# Side-chain substitutions in a minibinder against a DUF3465 protein

The target is a DUF3465 domain-containing protein from Pseudomonadota: MMSSRFPALMLAGLTGLAASCLSSPAQARWGWKQEAPAASSMPATCNNQDFLNKQQDYENGGAKGDTPVHICGTVRAVSAKARHTRSGWHGYFYVTVAPNISIRIVTNLDEMHTPSWPWVNKGDQVEVVGRYYYDSYRKQGIDWTHRGTGKSWPIPGSVTVNGTKYD

The starting design is a 73-residue minibinder: VLRLDLDEVTDADRERVARLFDRAMAEDGGVDEEDLEDYFFTFLVLNLPDDFAEDFDDNFTEDFMAFYRRRNQ

The predicted pose of the binder on its target:
């Protein structure tokens, strides 16, 4: 009778403990996908560093989903032609939020009360509240820059241009 | 970072921009024709230095896109 034949007792213990440990962490992480309303995660005033930290998290692959942001800066460029998409007419411009860092701003013109596009110009000082999305380095931006809300996004946004708010 | 004299854009400049633009689109898995001009505008914003981008506009974009489409025929 070899003492090595007690592997059955060790195998039973290892099998039960290992399976339980691996299952529990995944179920706990599932609960975090039901995040409470995101209003508390949006800065009440302009906070470019908050945006830059979020952007870095997405670039590193550590963040998922869309997140509310509140940025300010100088308009670097404006695409003067409004574009018709499936969700309506859109205007696009770009805001410098830090040296050599600009971000695309998406405005749904059908959801806003604005003059004819464009109503921002290169060099304007702007403040933007909206939904930051990230698909890739070249396919990211801030949308939902209007007051209306919906099931998918409950946080009203806006664009303030030289002190005049549009939403 | 692109360095361009927007008052004196040469064919060599356009070809250099076109090669960089081709690489950018390939890295994103391609870009549909309907999105191409908007994608190029974003590409310019990301690749021109902040102090130089003051001068580019939709006209520069349209002129390049005409060149780019002829190049690819």
């Amino acid at each position: 009778m070899m003492s090595s034949r007690f592997p059955a007792l060790m195998l039973a213990g290892l099998t039960g403990l290992a399976a339980s440990c691996l299952s529990s962490p995944a179920q706990a992480r599932w609960g975090w996908k039901q995040e409470a309303p995101a209003a508390s995660s949006m800065p009440a005033t302009c906070n470019n560093q908050d945006f830059l930290n979020k952007q870095q998290d997405y670039e590193n692959g550590g963040a998922k989903g869309d997140t509310p942001v509140h940025i300010c800066g100088t308009v670097r460029a404006v695409s003067a032609k409004a574009r018709h998409t499936r969700s309506g007419w859109h205007g696009y411009f770009y805001v410098t939020v830090a040296p050599n860092i600009s971000i695309r701003i998406v405005t749904n013109l059908d959801e806003m009360h604005t003059p004819s596009w464009p109503w921002v110009n290169k060099g304007d000082q702007v403040e933007v509240v909206g939904r930051y999305y990230y698909d890739s380095y070249r396919k990211q931006g801030i949308d939902w820059t209007h007051r209306g809300t919906g099931k998918s996004w409950p946080i009203p946004g806006s664009v303030t241009v030289n002190g005049t708010k549009y939403d | 970072v692109l360095r361009l004299d927007l008052d004196e854009v040469t064919d060599a400049d356009r070809e250099r921009v076109a090669r960089l633009f081709d690489r950018a689109m390939a890295e994103d898995g391609g870009v549909d024709e309907e999105d191409l001009e908007d994608y190029f505008f974003t590409f310019l914003v990301l690749n021109l230095p902040d102090d130089f981008a003051e001068d580019f506009d939709d006209n520069f974009t349209e002129d390049f896109m005409a060149f780019y489409r002829r190049r690819n025929q």

The site spans strands and loops rich in basic residues. Binder helix 1 meets target S136, R138 and K139, while helix 2 lies across Y94 and the segment from R76 to R83. The following loop reaches R76, and helix 3 approaches K81 and K122. Residues numbered 76 or above belong to the target, and lower numbers to the binder unless stated otherwise. All structures and binding outcomes are computer predictions, not measurements.

## The connecting loops and the target edge around K81

The first candidate combines G30W and P49Q. G30 only grazes K139, while the backbone of P49 hydrogen-bonds to R76. The variant is predicted to be affinity-lowering, so the starting design remains the current lead. No reliable pose emerges. Glycine and proline both shape loops, and either loss could be responsible.

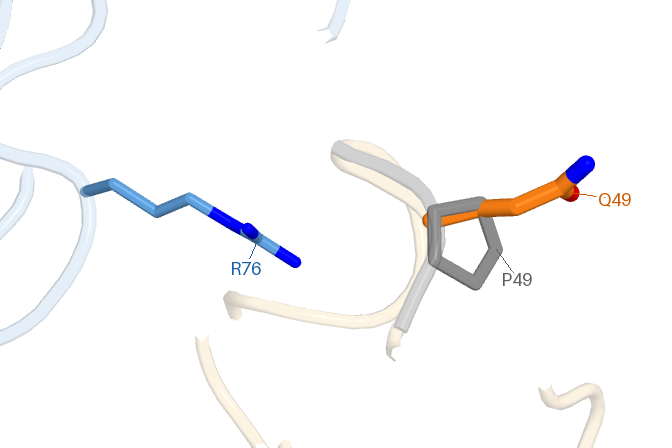
P49Q overlaid on the earlier pose near target R76, with the old side chain gray, the new one orange and the target blue. Dashes in these pictures mark polar contacts in a single prediction; the text counts only contacts that most of the models share.

M25K and D58N replace a helix 1 methionine with no persistent target contact and a helix 3 aspartate that brushes A80 and K81. The change greatly helps predicted binding, and both substitutions enter the current lead. N58 rests against A80 and hydrogen-bonds to the backbone of V78 and A80. Elsewhere, E37 gains a salt bridge to K81, although P49 and D50 lose hydrogen bonds. Unlike aspartate, asparagine can donate to a backbone carbonyl, which plausibly explains the gain, but M25K may also contribute.

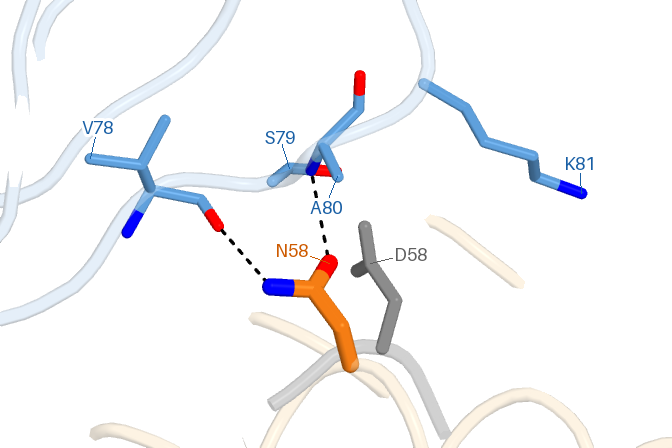
D58N beside target V78, S79, A80 and K81.

E37M alters the helix 2 glutamate that now pairs with K81. It sharply weakens computed affinity for the target and is dropped. Methionine makes only glancing contact with R83, and binder F52 loses its packing against R76 and K122. Although E62 pairs with K81 instead, this apparently cannot replace an acid at position 37.

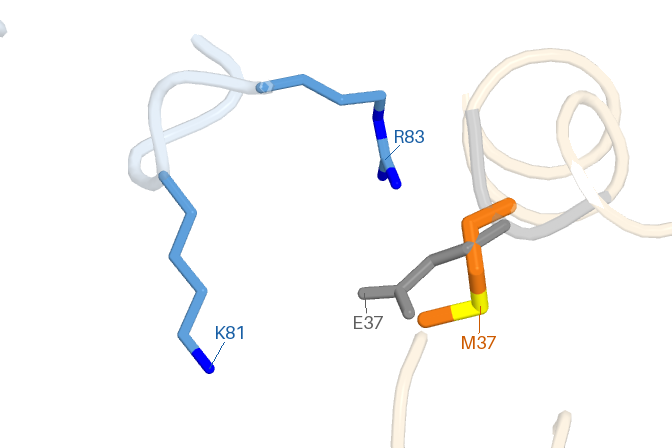
E37M with target K81 and R83.

G30D and P49D place acids at two loop positions that lightly touch K139 and R76, respectively. The prediction is a large regression from the current lead, with no dependable pose, and neither is kept. Negative charge near basic residues is evidently insufficient, perhaps because the loops need their original geometry.

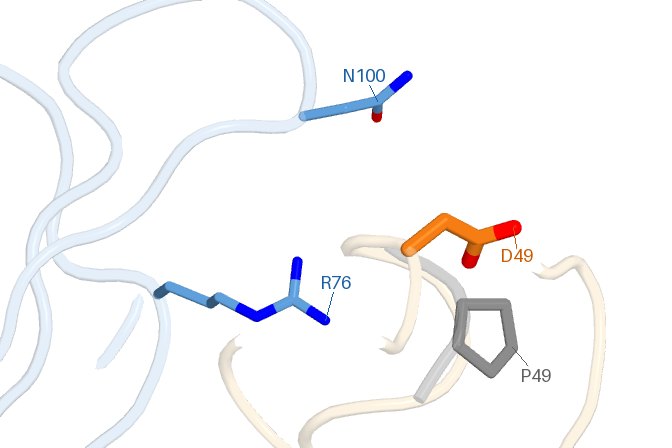
P49D near target R76 and N100.

E37R reverses the charge of the glutamate paired with K81. This variant is modelled as strongly affinity-lowering and is set aside. The pose shifts, R37 merely skims S79, and D38 and F52 lose packing contacts. Repulsion may contribute, but the missing carboxylate is the simpler explanation, since methionine also fares badly.

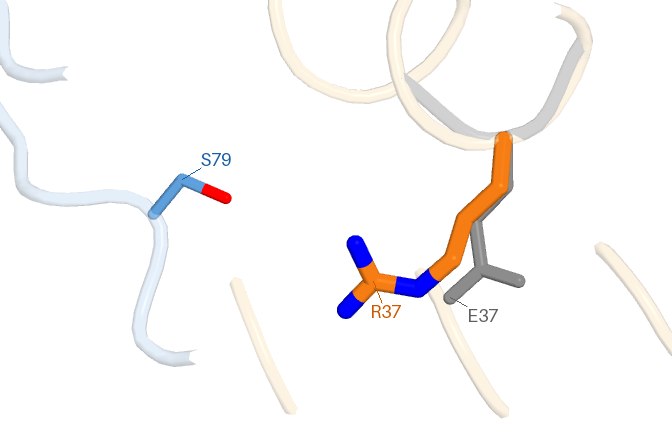
E37R near target S79, with the old binder superposed on the new pose.

## The target arginines R138 and R76

E27Q neutralizes the helix 1 glutamate that forms a salt bridge with R138. The change is about neutral for predicted binding, and the current lead retains E27. Glutamine hydrogen-bonds to the same arginine, suggesting that a polar partner suffices here without a full charge.

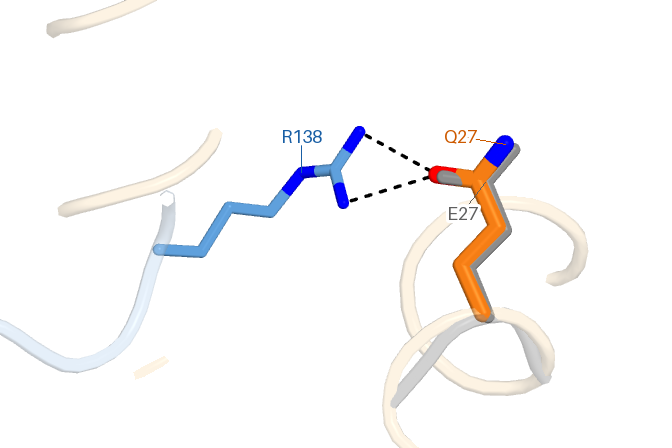
E27Q and target R138, with the old binder superposed on the new pose.

D57E lengthens a helix 3 acid that has only marginal contact with A77 and V78. It improves computed affinity and joins the current lead. In a shifted pose, E57 forms a salt bridge with R76 and D50 forms one with K122, while V45 loses its backbone hydrogen bond to R76. The extra methylene probably brings the carboxylate within reach of the arginine.

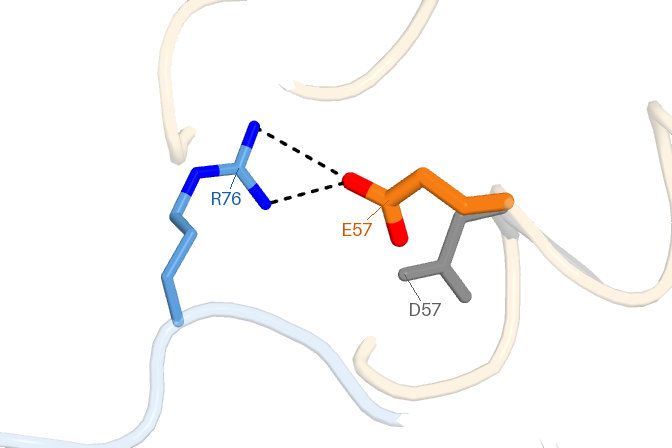
D57E and target R76, with the old binder aligned to the new pose.

## The nonpolar face of helix 2 and its flanks

V9I and F41I come together. V9 lies against the target's F6, while F41 covers A77, V78, S79 and Y94. The computed result falls far below the current lead, which stands. I9 has no lasting target contact, and in the altered pose I41 packs only against Y94. A shorter, branched side chain probably cannot span the surface that the ring covers, though V9I may share the blame.

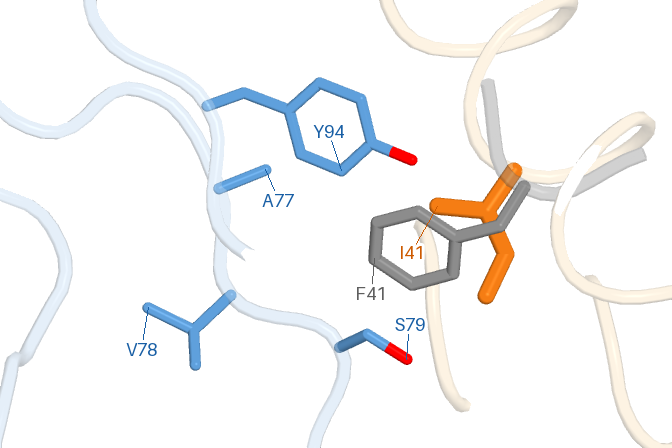
F41I against target A77, V78, S79 and Y94.

E27K reverses the charge facing R138, and the accompanying N58F replaces the amide bonded to the backbone of V78 and A80. The variant is predicted to be severely affinity-lowering and is discarded. It cannot be placed on the target with confidence. Repulsion between lysine and arginine and the loss of the amide's hydrogen bonds are both plausible causes.

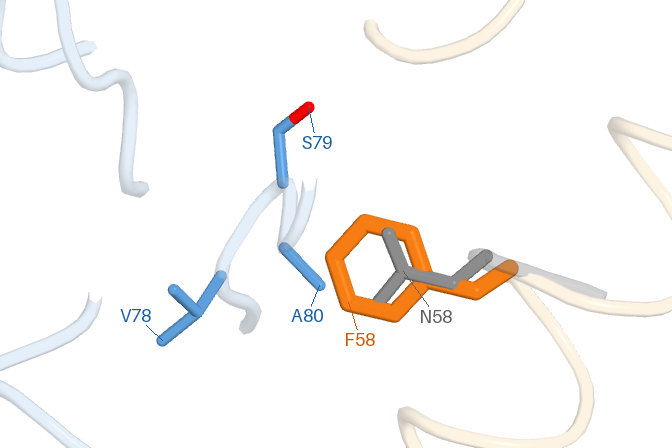
N58F overlaid on the earlier pose beside target V78, S79 and A80.

D13H and L46A alter an aspartate resting on the target's F6 and a leucine nestled against Y137 and R138. The change badly hurts predicted binding and is not retained. No trustworthy pose is available. Alanine would likely leave the tyrosine ring and the arginine's aliphatic stem uncovered, but that effect cannot be separated from D13H.

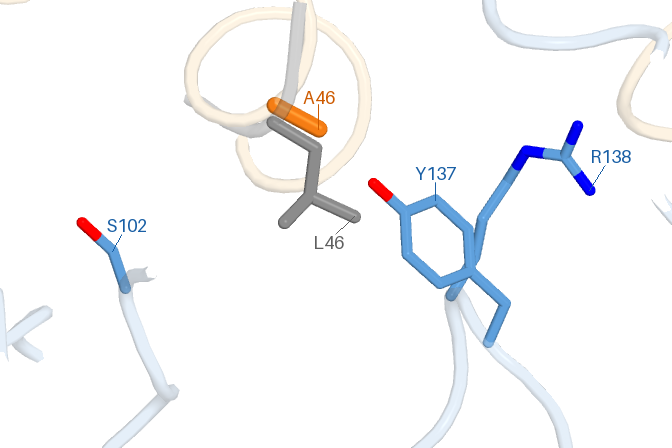
L46A overlaid on the earlier pose near target S102, Y137 and R138.

## Helix 3 and the surface around V78 and K122

E54N shortens and neutralizes a glutamate lying against K122. It leaves expected affinity essentially as it is, so E54 stays. The pose moves, and N54 contacts A77, V78 and K122 while hydrogen-bonding to the V78 backbone. D50 loses its salt bridge to K122, so gains and losses may offset one another.

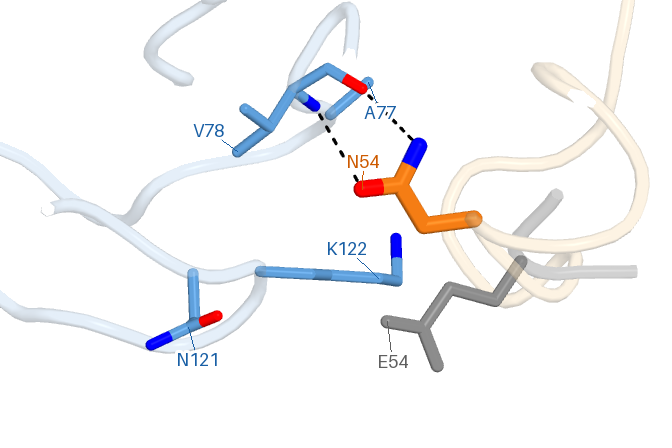
E54N among target A77, V78, N121 and K122.

L20E changes a helix 1 leucine without sustained target contact, while N58V removes the amide that bonds to V78 and A80. The pair is a predicted regression from the current lead and is dropped. E20 also makes no stable contact, and V58 scarcely reaches V78. Valine's side chain cannot hydrogen-bond, a likely cost, although L20E might also disturb the binder's fold.

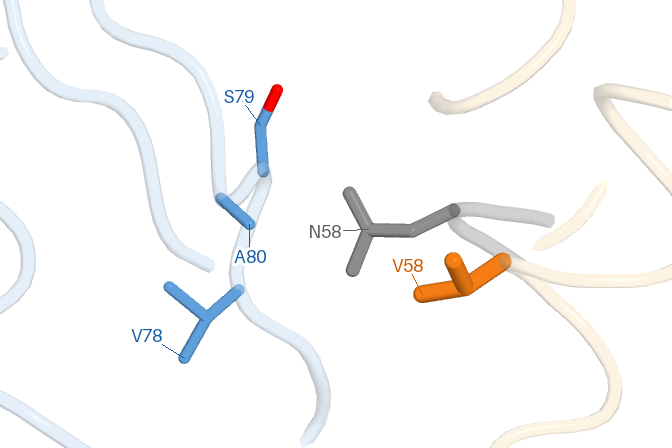
N58V beside target V78, S79 and A80.

L6Q and A53S make two binder loop residues polar, neither of which consistently touches the target. The variant is modelled as affinity-enhancing and becomes the current lead. Neither new residue engages the target steadily, but the pose shifts. The backbones of V45 and P49 regain hydrogen bonds to R76, and D50 trades its salt bridges with R76 and K122 for a backbone hydrogen bond to K122. The benefit appears indirect and cannot be assigned to either substitution.

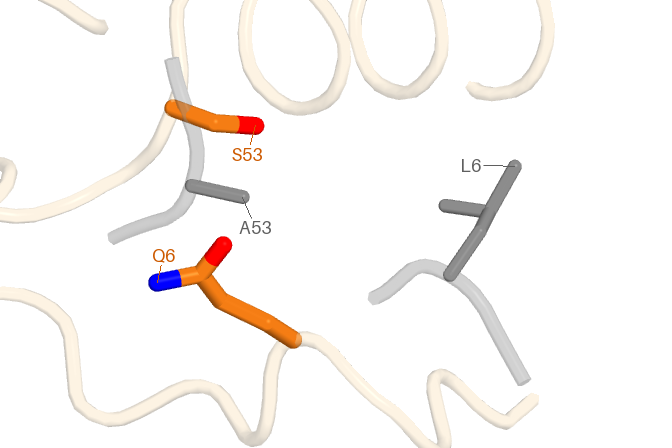
A53S and L6Q, with no target residue close enough to be drawn.

## The polar rim and the aromatic centre

D28T replaces the helix 1 aspartate that hydrogen-bonds to S136 and leans on K139. The change greatly hurts computed binding, and D28 is kept. Threonine sits against R138 instead, while packing is lost between A24 and R138, E37 and R83, and D38 and Y92. The aspartate may therefore help position both helices.

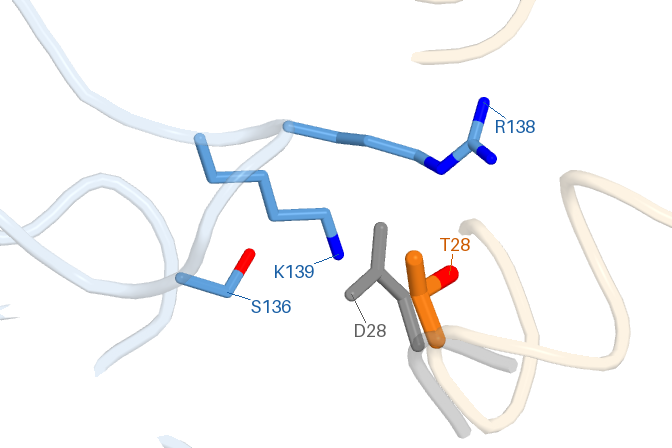
D28T with target S136, R138 and K139.

E54N and E57Y remove two acids from helix 3. E54 contacts V78 and K122 and hydrogen-bonds to the latter's backbone, while E57 forms salt bridges with R76 and K122. Together they leave predicted affinity about the same and are not adopted. N54 bonds to the V78 backbone, and Y57 bonds to R76 while resting on A77. These neutral contacts seem to compensate for the lost ion pairs.

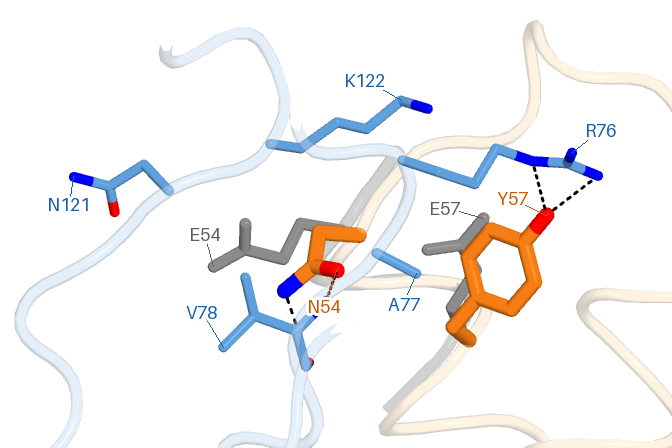
E54N and E57Y with target R76, A77, V78, N121 and K122.

D32W alters a loop aspartate with no regular target partner, and E54Q alters the glutamate beside V78 and K122. The prediction shows no appreciable change from the current lead, which is retained. W32 finds no steady partner either, while Q54 preserves the glutamate's contacts and adds a hydrogen bond to N121. As with asparagine, charge at position 54 appears dispensable.

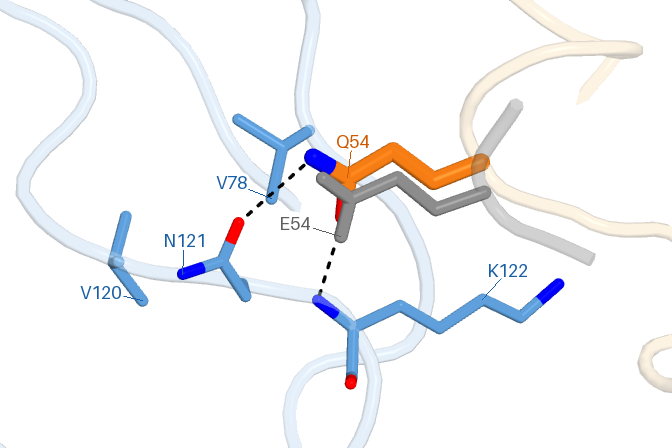
E54Q among target V78, V120, N121 and K122.

F41D and E54A replace the ring spanning A77, V78, S79 and Y94 and the glutamate contacting V78 and K122. The variant is computed to be strongly affinity-lowering and is rejected. No credible pose results. Putting a small acid on a largely nonpolar patch is the likelier cause, consistent with the candidate carrying F41I, but neither candidate isolates position 41.

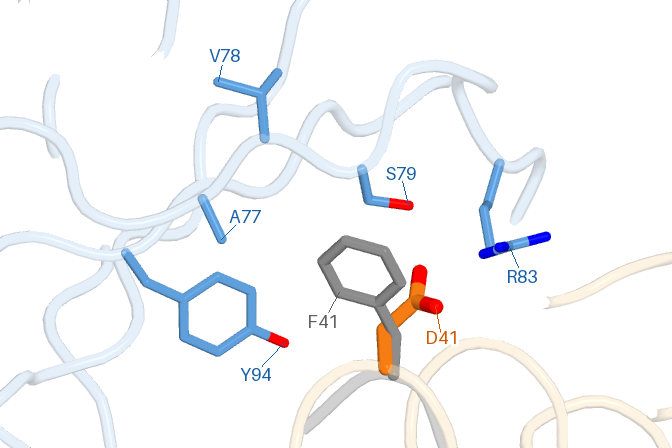
F41D overlaid on the earlier pose near target A77, V78, S79, R83 and Y94.

N58M exchanges the asparagine bonded to the backbone of V78 and A80 for a flexible nonpolar residue. It greatly weakens predicted affinity, and N58 remains. Methionine holds no persistent target contact, while E37 loses R83 and D38 loses Y92. This single substitution supports the inference that the amide matters, as aspartate, phenylalanine and valine also lack its hydrogen-bond donor.

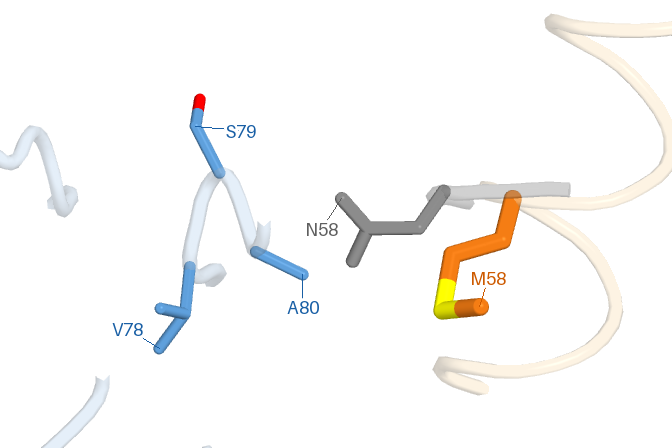
N58M beside target V78, S79 and A80.

## The interface as a whole

The best design carries L6Q, M25K, A53S, D57E and D58N. It has a confidently modelled interface and is predicted to bind far better than the starting design.

Its sequence is: VLRLDQDEVTDADRERVARLFDRAKAEDGGVDEEDLEDYFFTFLVLNLPDDFSEDFENNFTEDFMAFYRRRNQ

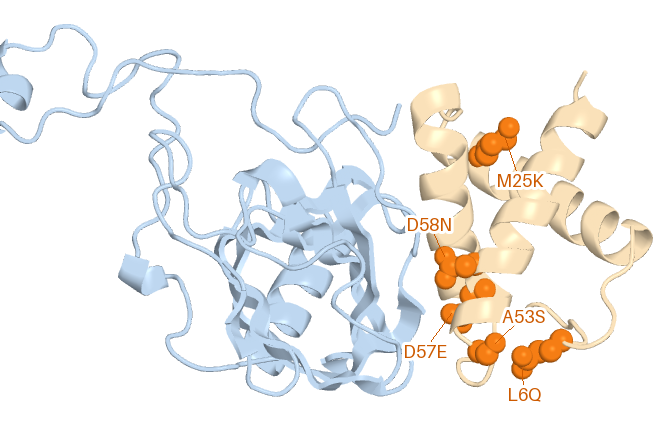
The final complex, with the target pale blue, the binder pale orange and side chains that differ from the start as orange spheres.

The predictions favor a largely nonpolar centre on helix 2, with aromatic F41 over A77 to S79 and Y94, T42 and V45 against Y94, and L46 against Y137 and R138. Beside it, they favor asparagine at position 58 to bond with the target backbone. Acids suit the rim, where D28 meets S136 and K139, E37 pairs with K81 and R83, and E57 reaches R76 and K122. Position 57 seems to need reach and a polar tip, since tyrosine is tolerated alongside E54N. Positions 27 and 54 accept neutral amides.

The clearest substitutions to avoid are methionine at 58, methionine or arginine at 37, and threonine at 28. With less certainty, because the evidence comes from paired substitutions, the predictions also disfavor shrinking F41 or L46, placing a positive charge at 27, and replacing the loop residues G30 and P49.